# Fitting an antibody to a charged, loop-rich face of a TRAM domain

This site mixes acidic and basic side chains with exposed backbone and a few hydrophobic patches. A binder must replace the water around those polar groups with suitable partners, without bringing like charges together. The target is a TRAM domain-containing protein from a Bacteroidales bacterium, and the binder is an antibody Fv. All structures and binding outcomes here are computed, with no experiment behind them.

Target sequence: MLTGLSHKKHEEFLLLNKDTVAGVLFEKTRSEGMITGYTGNYIRVEYPWNSALAGTIKKVRLKDLSGENRMSIDIID

Starting antibody: VH: EVQLVESGGGLVKPGGSLRLSCAASGFTLSDYTMSWVRQTPEKRLEWVATIYYRLGEGYFPDSVQGRFTISRDNAKNSLYLQMNSLRAEDTAVYYCARLERFENSLTFKSWGQGTTVTVSS VL: DIVMTQTPLSLSVTPGQPASISCKSSQSLDASDGIISLNWYLQKPGQSPQLLIYLVSNRASGVPDRFSGSGSGTDFTLKISRVEAEDVGVYYCLQQQALPLTFGGGTKVEIK

A model of the two together, with the target as the first chain:
Amino acid sequence: MLTGLSHKKHEEFLLLNKDTVAGVLFEKTRSEGMITGYTGNYIRVEYPWNSALAGTIKKVRLKDLSGENRMSIDIID
Amino acid sequence: EVQLVESGGGLVKPGGSLRLSCAASGFTLSDYTMSWVRQTPEKRLEWVATIYYRLGEGYFPDSVQGRFTISRDNAKNSLYLQMNSLRAEDTAVYYCARLERFENSLTFKSWGQGTTVTVSS
Amino acid sequence: DIVMTQTPLSLSVTPGQPASISCKSSQSLDASDGIISLNWYLQKPGQSPQLLIYLVSNRASGVPDRFSGSGSGTDFTLKISRVEAEDVGVYYCLQQQALPLTFGGGTKVEIK
Repeated sequence: MLTGLSHKKHEEFLLLNKDTVAGVLFEKTRSEGMITGYTGNYIRVEYPWNSALAGTIKKVRLKDLSGENRMSIDIID
Repeated sequence: EVQLVESGGGLVKPGGSLRLSCAASGFTLSDYTMSWVRQTPEKRLEWVATIYYRLGEGYFPDSVQGRFTISRDNAKNSLYLQMNSLRAEDTAVYYCARLERFENSLTFKSWGQGTTVTVSS
Repeated sequence: DIVMTQTPLSLSVTPGQPASISCKSSQSLDASDGIISLNWYLQKPGQSPQLLIYLVSNRASGVPDRFSGSGSGTDFTLKISRVEAEDVGVYYCLQQQALPLTFGGGTKVEIK
């Protein structure tokens, strides 16, 4: 019950960032055909694997929740 | 046994619309990343759309972006490709494919038999 | 977009002889995690494409050991050590390192 409330508040925080623009540092590895990365305020994002993204910083627009504590993005750069 | 059966192909005029269906059996479709791949009359293979199971969003090449959408109906265990504003160059056999994980990459493994779309005046 | 170029466009092979198919990418397919998503497919006459080789060099289940794949960077090769009648069809390479996913143009293999 208290765990469910904590998850709801975290999701609300993520959704406050919907449609904002942020810089993302992409990780160098993939999982299940996806690449993940982090914004400067530690929002985890995910996107289809692209070897050219790995280890780079890109400007993105945050979209929606895409899984457990992750957001989908559009790459602006 | 994994099976994918495409349907909904046919003859359509330029500018028209068509909805392709892919009925899946032997697995739960929503647990897998799924794609549409087409084969032109010249026998070239072209990626058309992917829906990533985790993301729930469709990804498309520029040639069909804005005209095609990909979706699924979990109750019917089916994948759909909605094709609008069809052009002659969309003429092809359309395959439904399931992606498999090998290491951390995804690979087309299971394919349906295809359904033919012809766009002609 | 990553352009995949296959050569030759067709092969006519005497049964029992080797065959070699080249696939070249317009950009390196090397990746920071050491995984190269370059796959090979065979489409036999009247059939759907079937997975032959995944991640450059791994044979899919049920694929005979006369098939082998190799390469890195921009240059990839599929070899058939001794072509058999059942190997007839069109071979395609595919890169999955970046969207859009792109196939090579195909190589038709026929028996002489």

Numbering runs sequentially along each chain. Antibody residues are marked heavy-chain or light-chain, and unmarked residues belong to the target. Each mutant is compared with the template, the best design so far.

## The Arg30–Glu32 loop

Light-chain D33S changes an aspartate that rests against Thr29 and forms a salt bridge with Arg30. Predicted affinity falls sharply, and the calculation cannot place the antibody reliably. Serine is shorter and neutral, so the lost charge pair is a plausible cause.

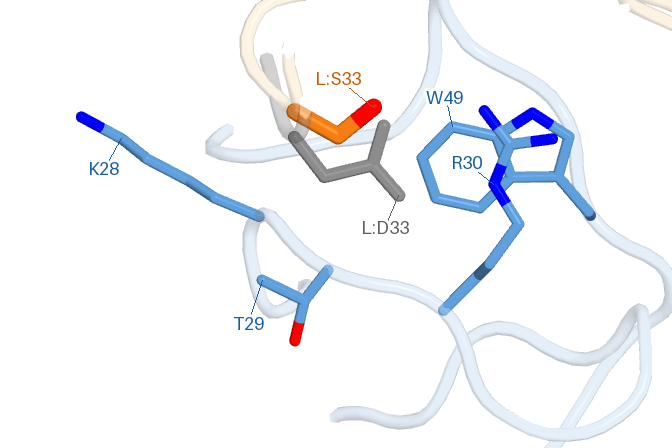
Light-chain D33S is overlaid on the template's pose near Lys28, Thr29, Arg30 and Trp49, with the old side chain gray, the new one orange and target residues blue. Only one of the repeated predictions is pictured each time, with dashes for its possible hydrogen bonds; the discussion ignores those that don't recur across predictions.

Heavy-chain Y53F removes the hydroxyl from a tyrosine that hydrogen-bonds to Glu32. The predicted effect is neutral, and the template stays. Phenylalanine only grazes Glu32, suggesting that the bond contributes little.

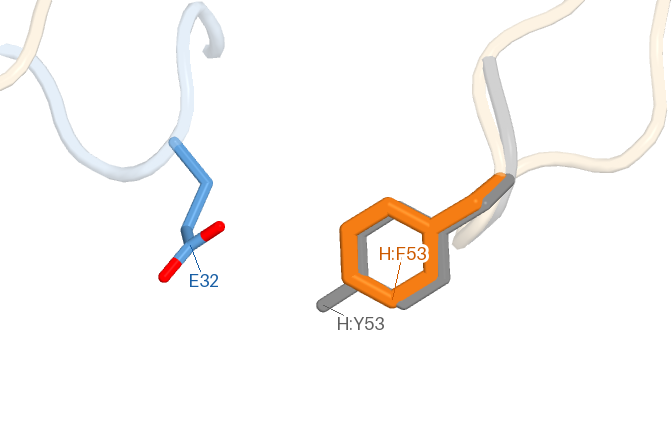
Heavy-chain Y53F is shown beside Glu32.

## The light chain along Arg30 and Trp49–Ala52

Light-chain A98F enlarges an alanine that just brushes Trp49 and Asn50. The calculation favors this mutant, which becomes the template. The ring lies against Ser51 and Ala52, probably covering surface that a methyl group cannot reach. Nearby, light-chain Leu99 shifts from Pro48 to Asn50.

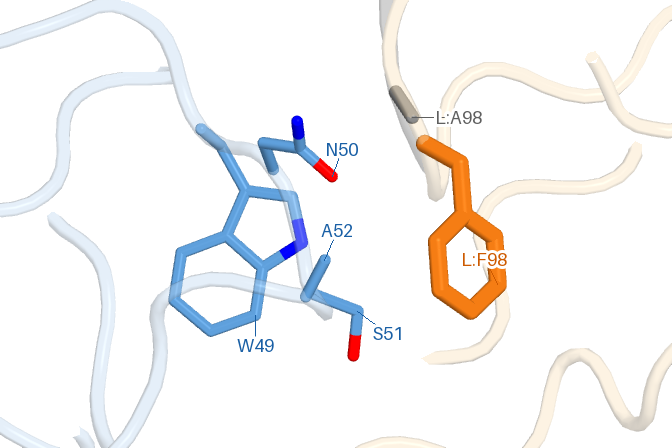
Light-chain A98F is shown with Trp49, Asn50, Ser51 and Ala52.

Light-chain S37N replaces a serine hydrogen-bonded to Arg30. Predicted affinity holds steady, and the serine is kept. Asparagine hardly reaches Arg30, so this neutral hydrogen bond also seems dispensable.

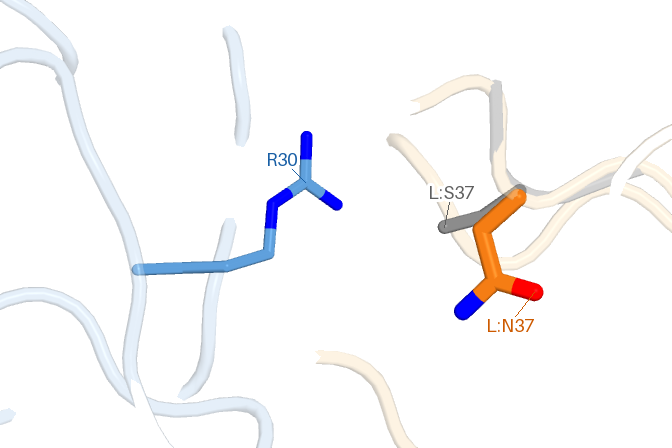
Light-chain S37N is shown next to Arg30.

Light-chain F98L puts a branched aliphatic group in place of the ring on Ser51 and Ala52. The predicted effect is negative, so phenylalanine stays. Leucine retains Ala52 but loses Ser51, and light-chain Gln97 loses a backbone hydrogen bond to Trp49. A broad, flat side chain appears to suit this patch better.

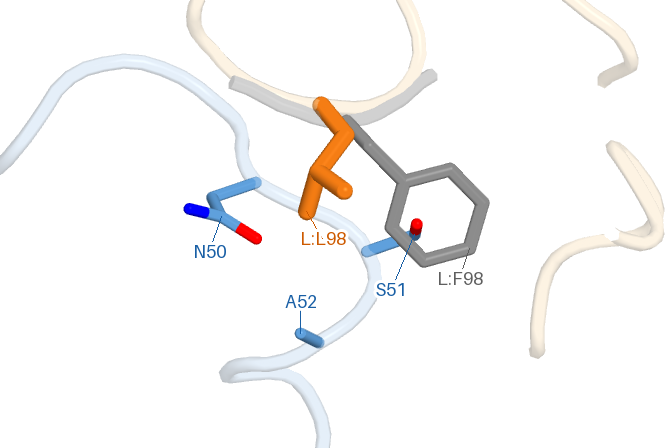
Light-chain F98L is shown with Asn50, Ser51 and Ala52.

## Both chains around Arg30–Met34

One mutant combines heavy-chain Y52T and Y53R with light-chain S37D. In the template, the first tyrosine lies on Met34 and Pro48, the second hydrogen-bonds to Glu32, and the serine bonds to Arg30. Predicted affinity rises, and all three mutations are carried forward. Threonine keeps the Met34 contact, while the new arginine and aspartate form salt bridges with Glu32 and Arg30, respectively. Charge complementarity may help, but no single mutation can be credited.

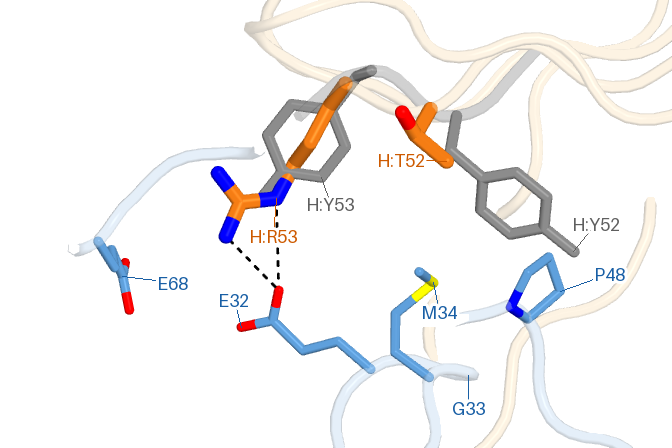
Heavy-chain Y52T and Y53R are shown with Glu32, Gly33, Met34, Pro48 and Glu68.

Heavy-chain N104E comes together with light-chain D33Q and F98L. The asparagine bonds to the backbone of Arg30, Glu32 and Gly33, the aspartate pairs with Arg30, and the phenylalanine covers Ser51 and Ala52. The calculation strongly disfavors this mutant and finds no dependable binding mode. The earlier losses at both light-chain positions offer a likely explanation, leaving the glutamate's share unknown.

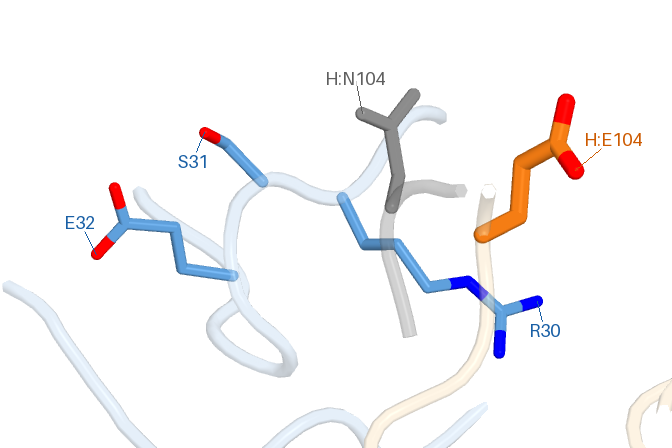
Heavy-chain N104E is overlaid on the template's pose beside Arg30, Ser31 and Glu32.

Heavy-chain R101H alters an arginine that lies against Glu32 and forms a salt bridge with it. Predicted affinity is essentially unchanged, and the template stands. Histidine keeps the contact without the bridge, perhaps because heavy-chain Arg53 already provides a countercharge.

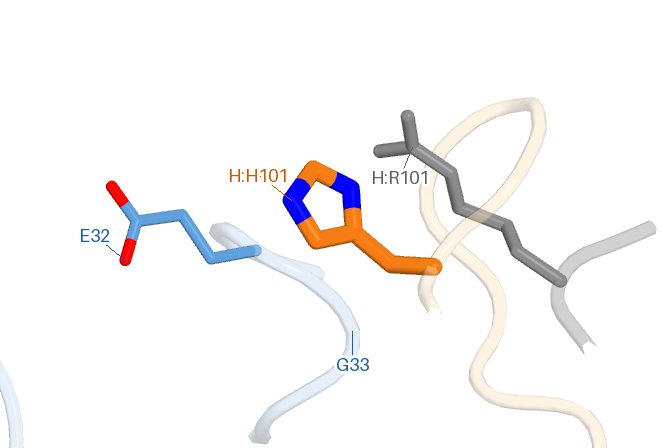
Heavy-chain R101H is shown with Glu32 and Gly33.

## The Glu32 and Ser51 flanks

Heavy-chain R101K is joined by light-chain F98A and L101Y. The arginine pairs with Glu32, the phenylalanine covers Ser51 and Ala52, and the leucine has no persistent target contact. The predicted effect is negative, and none is retained. Lysine touches Glu32 without a salt bridge, alanine skims Trp49 and Asn50, and tyrosine just reaches Pro48. Losing the phenylalanine is the likeliest cause, given its earlier benefit, though the mutations are not separated here.

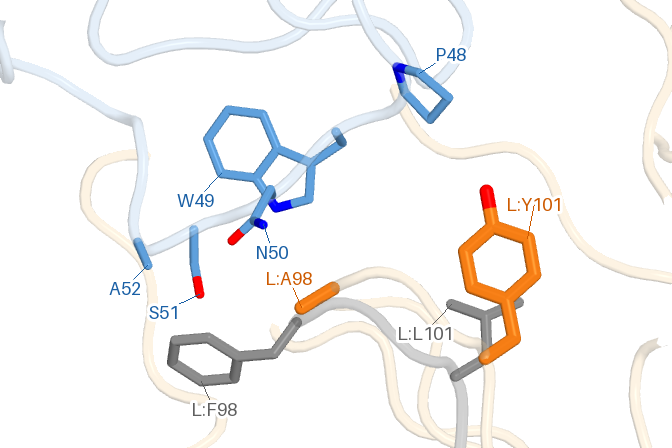
Light-chain F98A and L101Y are shown with Pro48, Trp49, Asn50, Ser51 and Ala52.

Light-chain D30S neutralizes an aspartate that only brushes Ser51. The calculation is indifferent, so the template is kept. Serine makes the same marginal contact, consistent with a position on the rim where charge matters little.

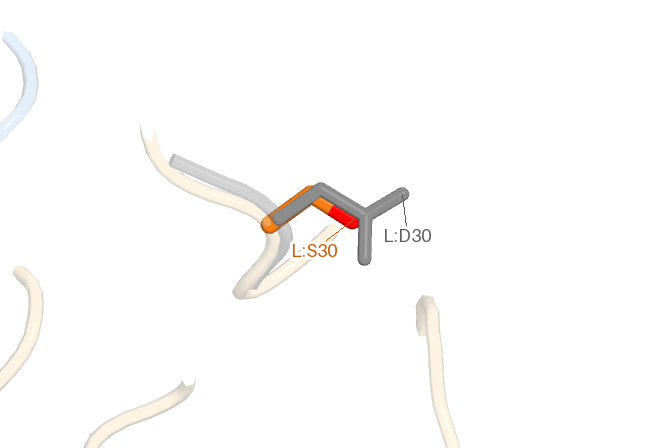
Light-chain D30S is shown with no target residue near enough to draw.

Heavy-chain R53Q replaces an arginine salt-bridged to Glu32. Predicted affinity stays level, and arginine remains. Glutamine makes no lasting target contact, so this bridge alone is unlikely to explain the earlier triple mutant's gain.

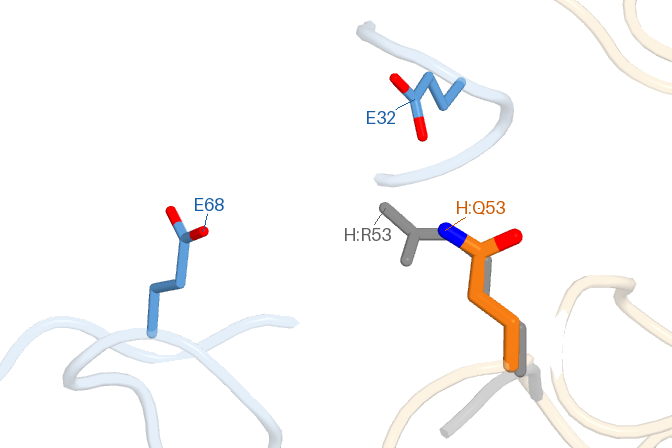
Heavy-chain R53Q is shown with Glu32 and Glu68.

## CDR-H2 against the Lys63–Ser72 hairpin

Heavy-chain E57S shortens a glutamate that pairs with Lys63 and touches Ser72, but also sits near the negatively charged Asp64. The predicted effect is positive, and this mutant becomes the template. Serine hydrogen-bonds to Ser72. Elsewhere, heavy-chain Thr52 gains a bond to Ser66 and heavy-chain Arg53 a salt bridge with Glu46, while heavy-chain Arg101 loses its bridge to Glu32. Relief of repulsion and a reseated loop may outweigh the lost charge pairs.

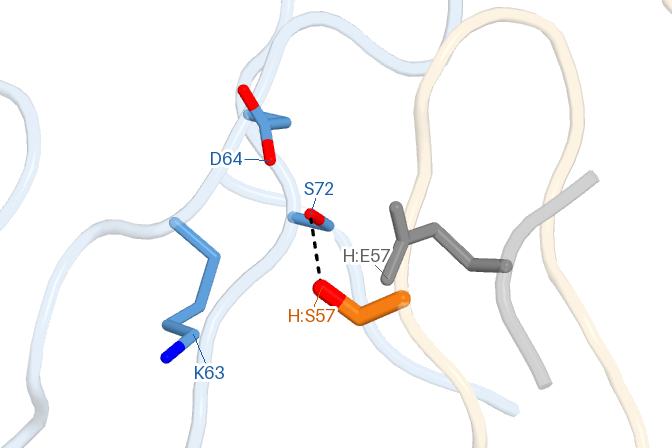
Heavy-chain E57S is shown with Lys63, Asp64 and Ser72.

Heavy-chain G56R adds a long, charged side chain to a glycine whose backbone hydrogen-bonds to that of Leu65. Predicted affinity falls, so glycine stays. Arginine finds no stable partner, and both the Leu65 bond and the bond from heavy-chain Thr52 to Ser66 disappear. Glycine probably permits a close approach or a backbone shape that arginine cannot match.

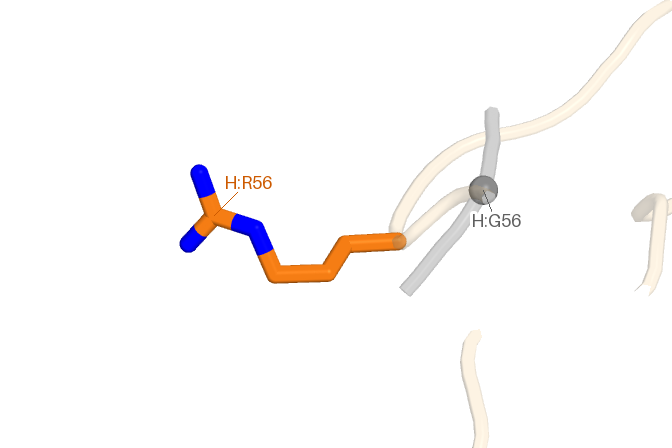
Heavy-chain G56R is shown with the template overlaid on the mutant's pose and no target residue within drawing distance.

## The Arg30 loop and neighboring Pro48–Asn50

Heavy-chain N104Y, light-chain I35E and light-chain D37W change three residues surrounding Arg30. The asparagine bonds to the backbone of Arg30 and Glu32, the isoleucine lies against Arg30 and bonds to it through its own backbone, and the aspartate supplies a salt bridge. The predicted effect is strongly negative, and the template is retained. Tyrosine has no consistent contact, glutamate scarcely meets Arg30, and tryptophan rests on it without balancing its charge. Together they seem to dismantle the polar cradle around this arginine.

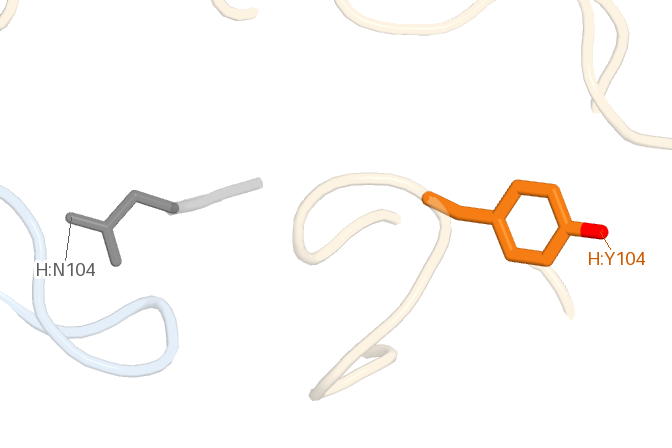
Heavy-chain N104Y is shown with the template overlaid on the mutant's pose and no target residue close enough to include.

Light-chain L99I moves the branch point of a leucine that contacts Pro48 and Asn50 and makes a backbone hydrogen bond to the latter. Predicted affinity is much the same, and leucine stays. Isoleucine loses the bond but touches both residues, so either hydrophobic shape seems adequate.

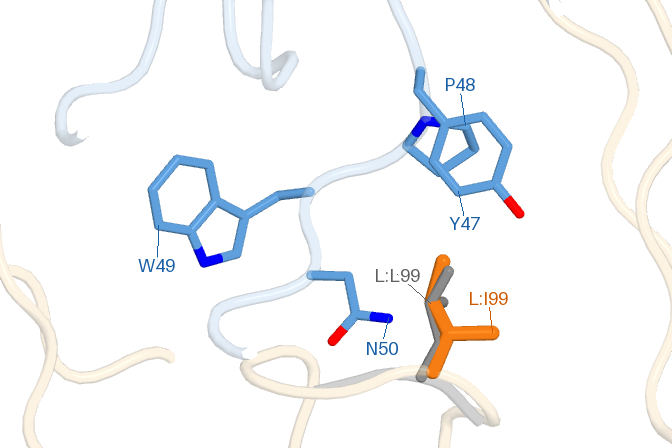
Light-chain L99I is shown with Tyr47, Pro48, Trp49 and Asn50.

Heavy-chain R101I removes the charge from an arginine that, in this template, simply leans on Glu32. The calculation has no clear preference, leaving the template in place. Isoleucine makes the same contact, which suggests, as histidine did, that positive charge is optional here.

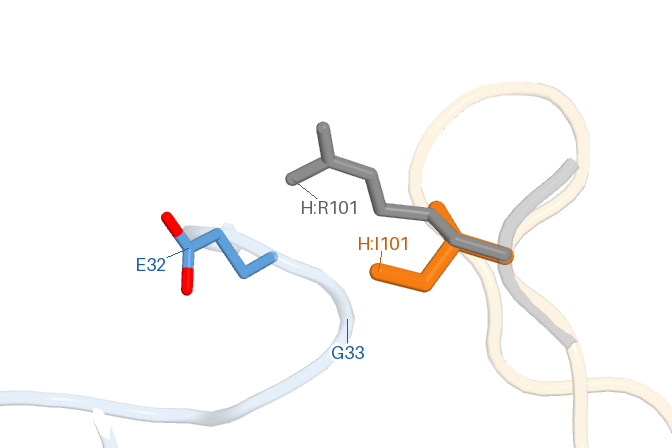
Heavy-chain R101I is shown with Glu32 and Gly33.

Heavy-chain N104R replaces the asparagine that touches Arg30 and bonds to the backbone of Arg30 and Glu32. The predicted effect is negligible, and asparagine is kept. Arginine trades those contacts for a backbone-to-backbone bond with Gly33. The contacts do not fully explain this tolerance.

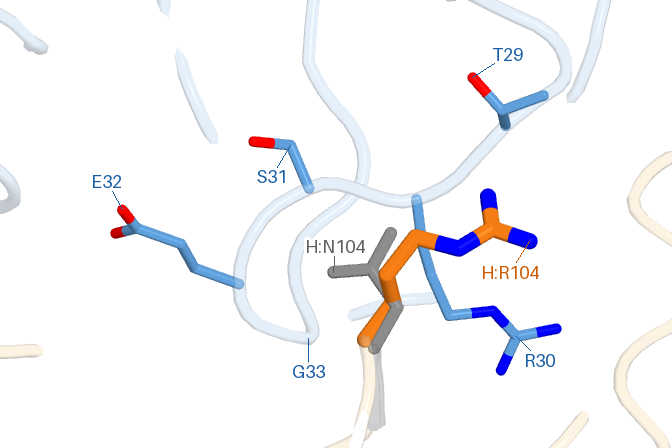
Heavy-chain N104R is shown with Thr29, Arg30, Ser31, Glu32 and Gly33.

## The whole interface

The best design carries heavy-chain Y52T, Y53R and E57S with light-chain S37D and A98F. Its interface is modelled with confidence, and its predicted affinity is far above that of the starting antibody.

Final antibody: VH: EVQLVESGGGLVKPGGSLRLSCAASGFTLSDYTMSWVRQTPEKRLEWVATITRRLGSGYFPDSVQGRFTISRDNAKNSLYLQMNSLRAEDTAVYYCARLERFENSLTFKSWGQGTTVTVSS VL: DIVMTQTPLSLSVTPGQPASISCKSSQSLDASDGIIDLNWYLQKPGQSPQLLIYLVSNRASGVPDRFSGSGSGTDFTLKISRVEAEDVGVYYCLQQQFLPLTFGGGTKVEIK

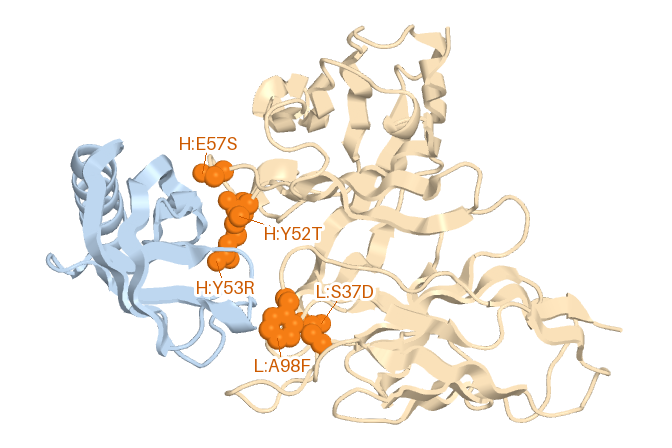
The final complex shows the target in pale blue, the antibody in pale orange and the side chains that differ from the start as orange spheres.

The predictions favor a polar cradle for Arg30, with aspartate at light-chain 33 as the best-supported element. Light-chain Ile35 and Asp37 complete it, although their individual worth is unresolved. Over Ser51 and Ala52, they favor an aromatic ring at light-chain 98, beside the hydrogen bonds of light-chain Gln97 and an aliphatic residue at light-chain 99. Against the hairpin, they favor glycine at heavy-chain 56 and a small, neutral hydrogen-bonding side chain at heavy-chain 57.

Heavy-chain 53, 101 and 104 and light-chain 30 each tolerate some substitution, and individual salt bridges to Glu32 appear expendable. The changes to avoid, by these calculations, are neutralizing light-chain Asp33, shrinking light-chain Phe98, putting a bulky residue at heavy-chain 56, placing an acid beside Asp64, and replacing several partners of Arg30 at once.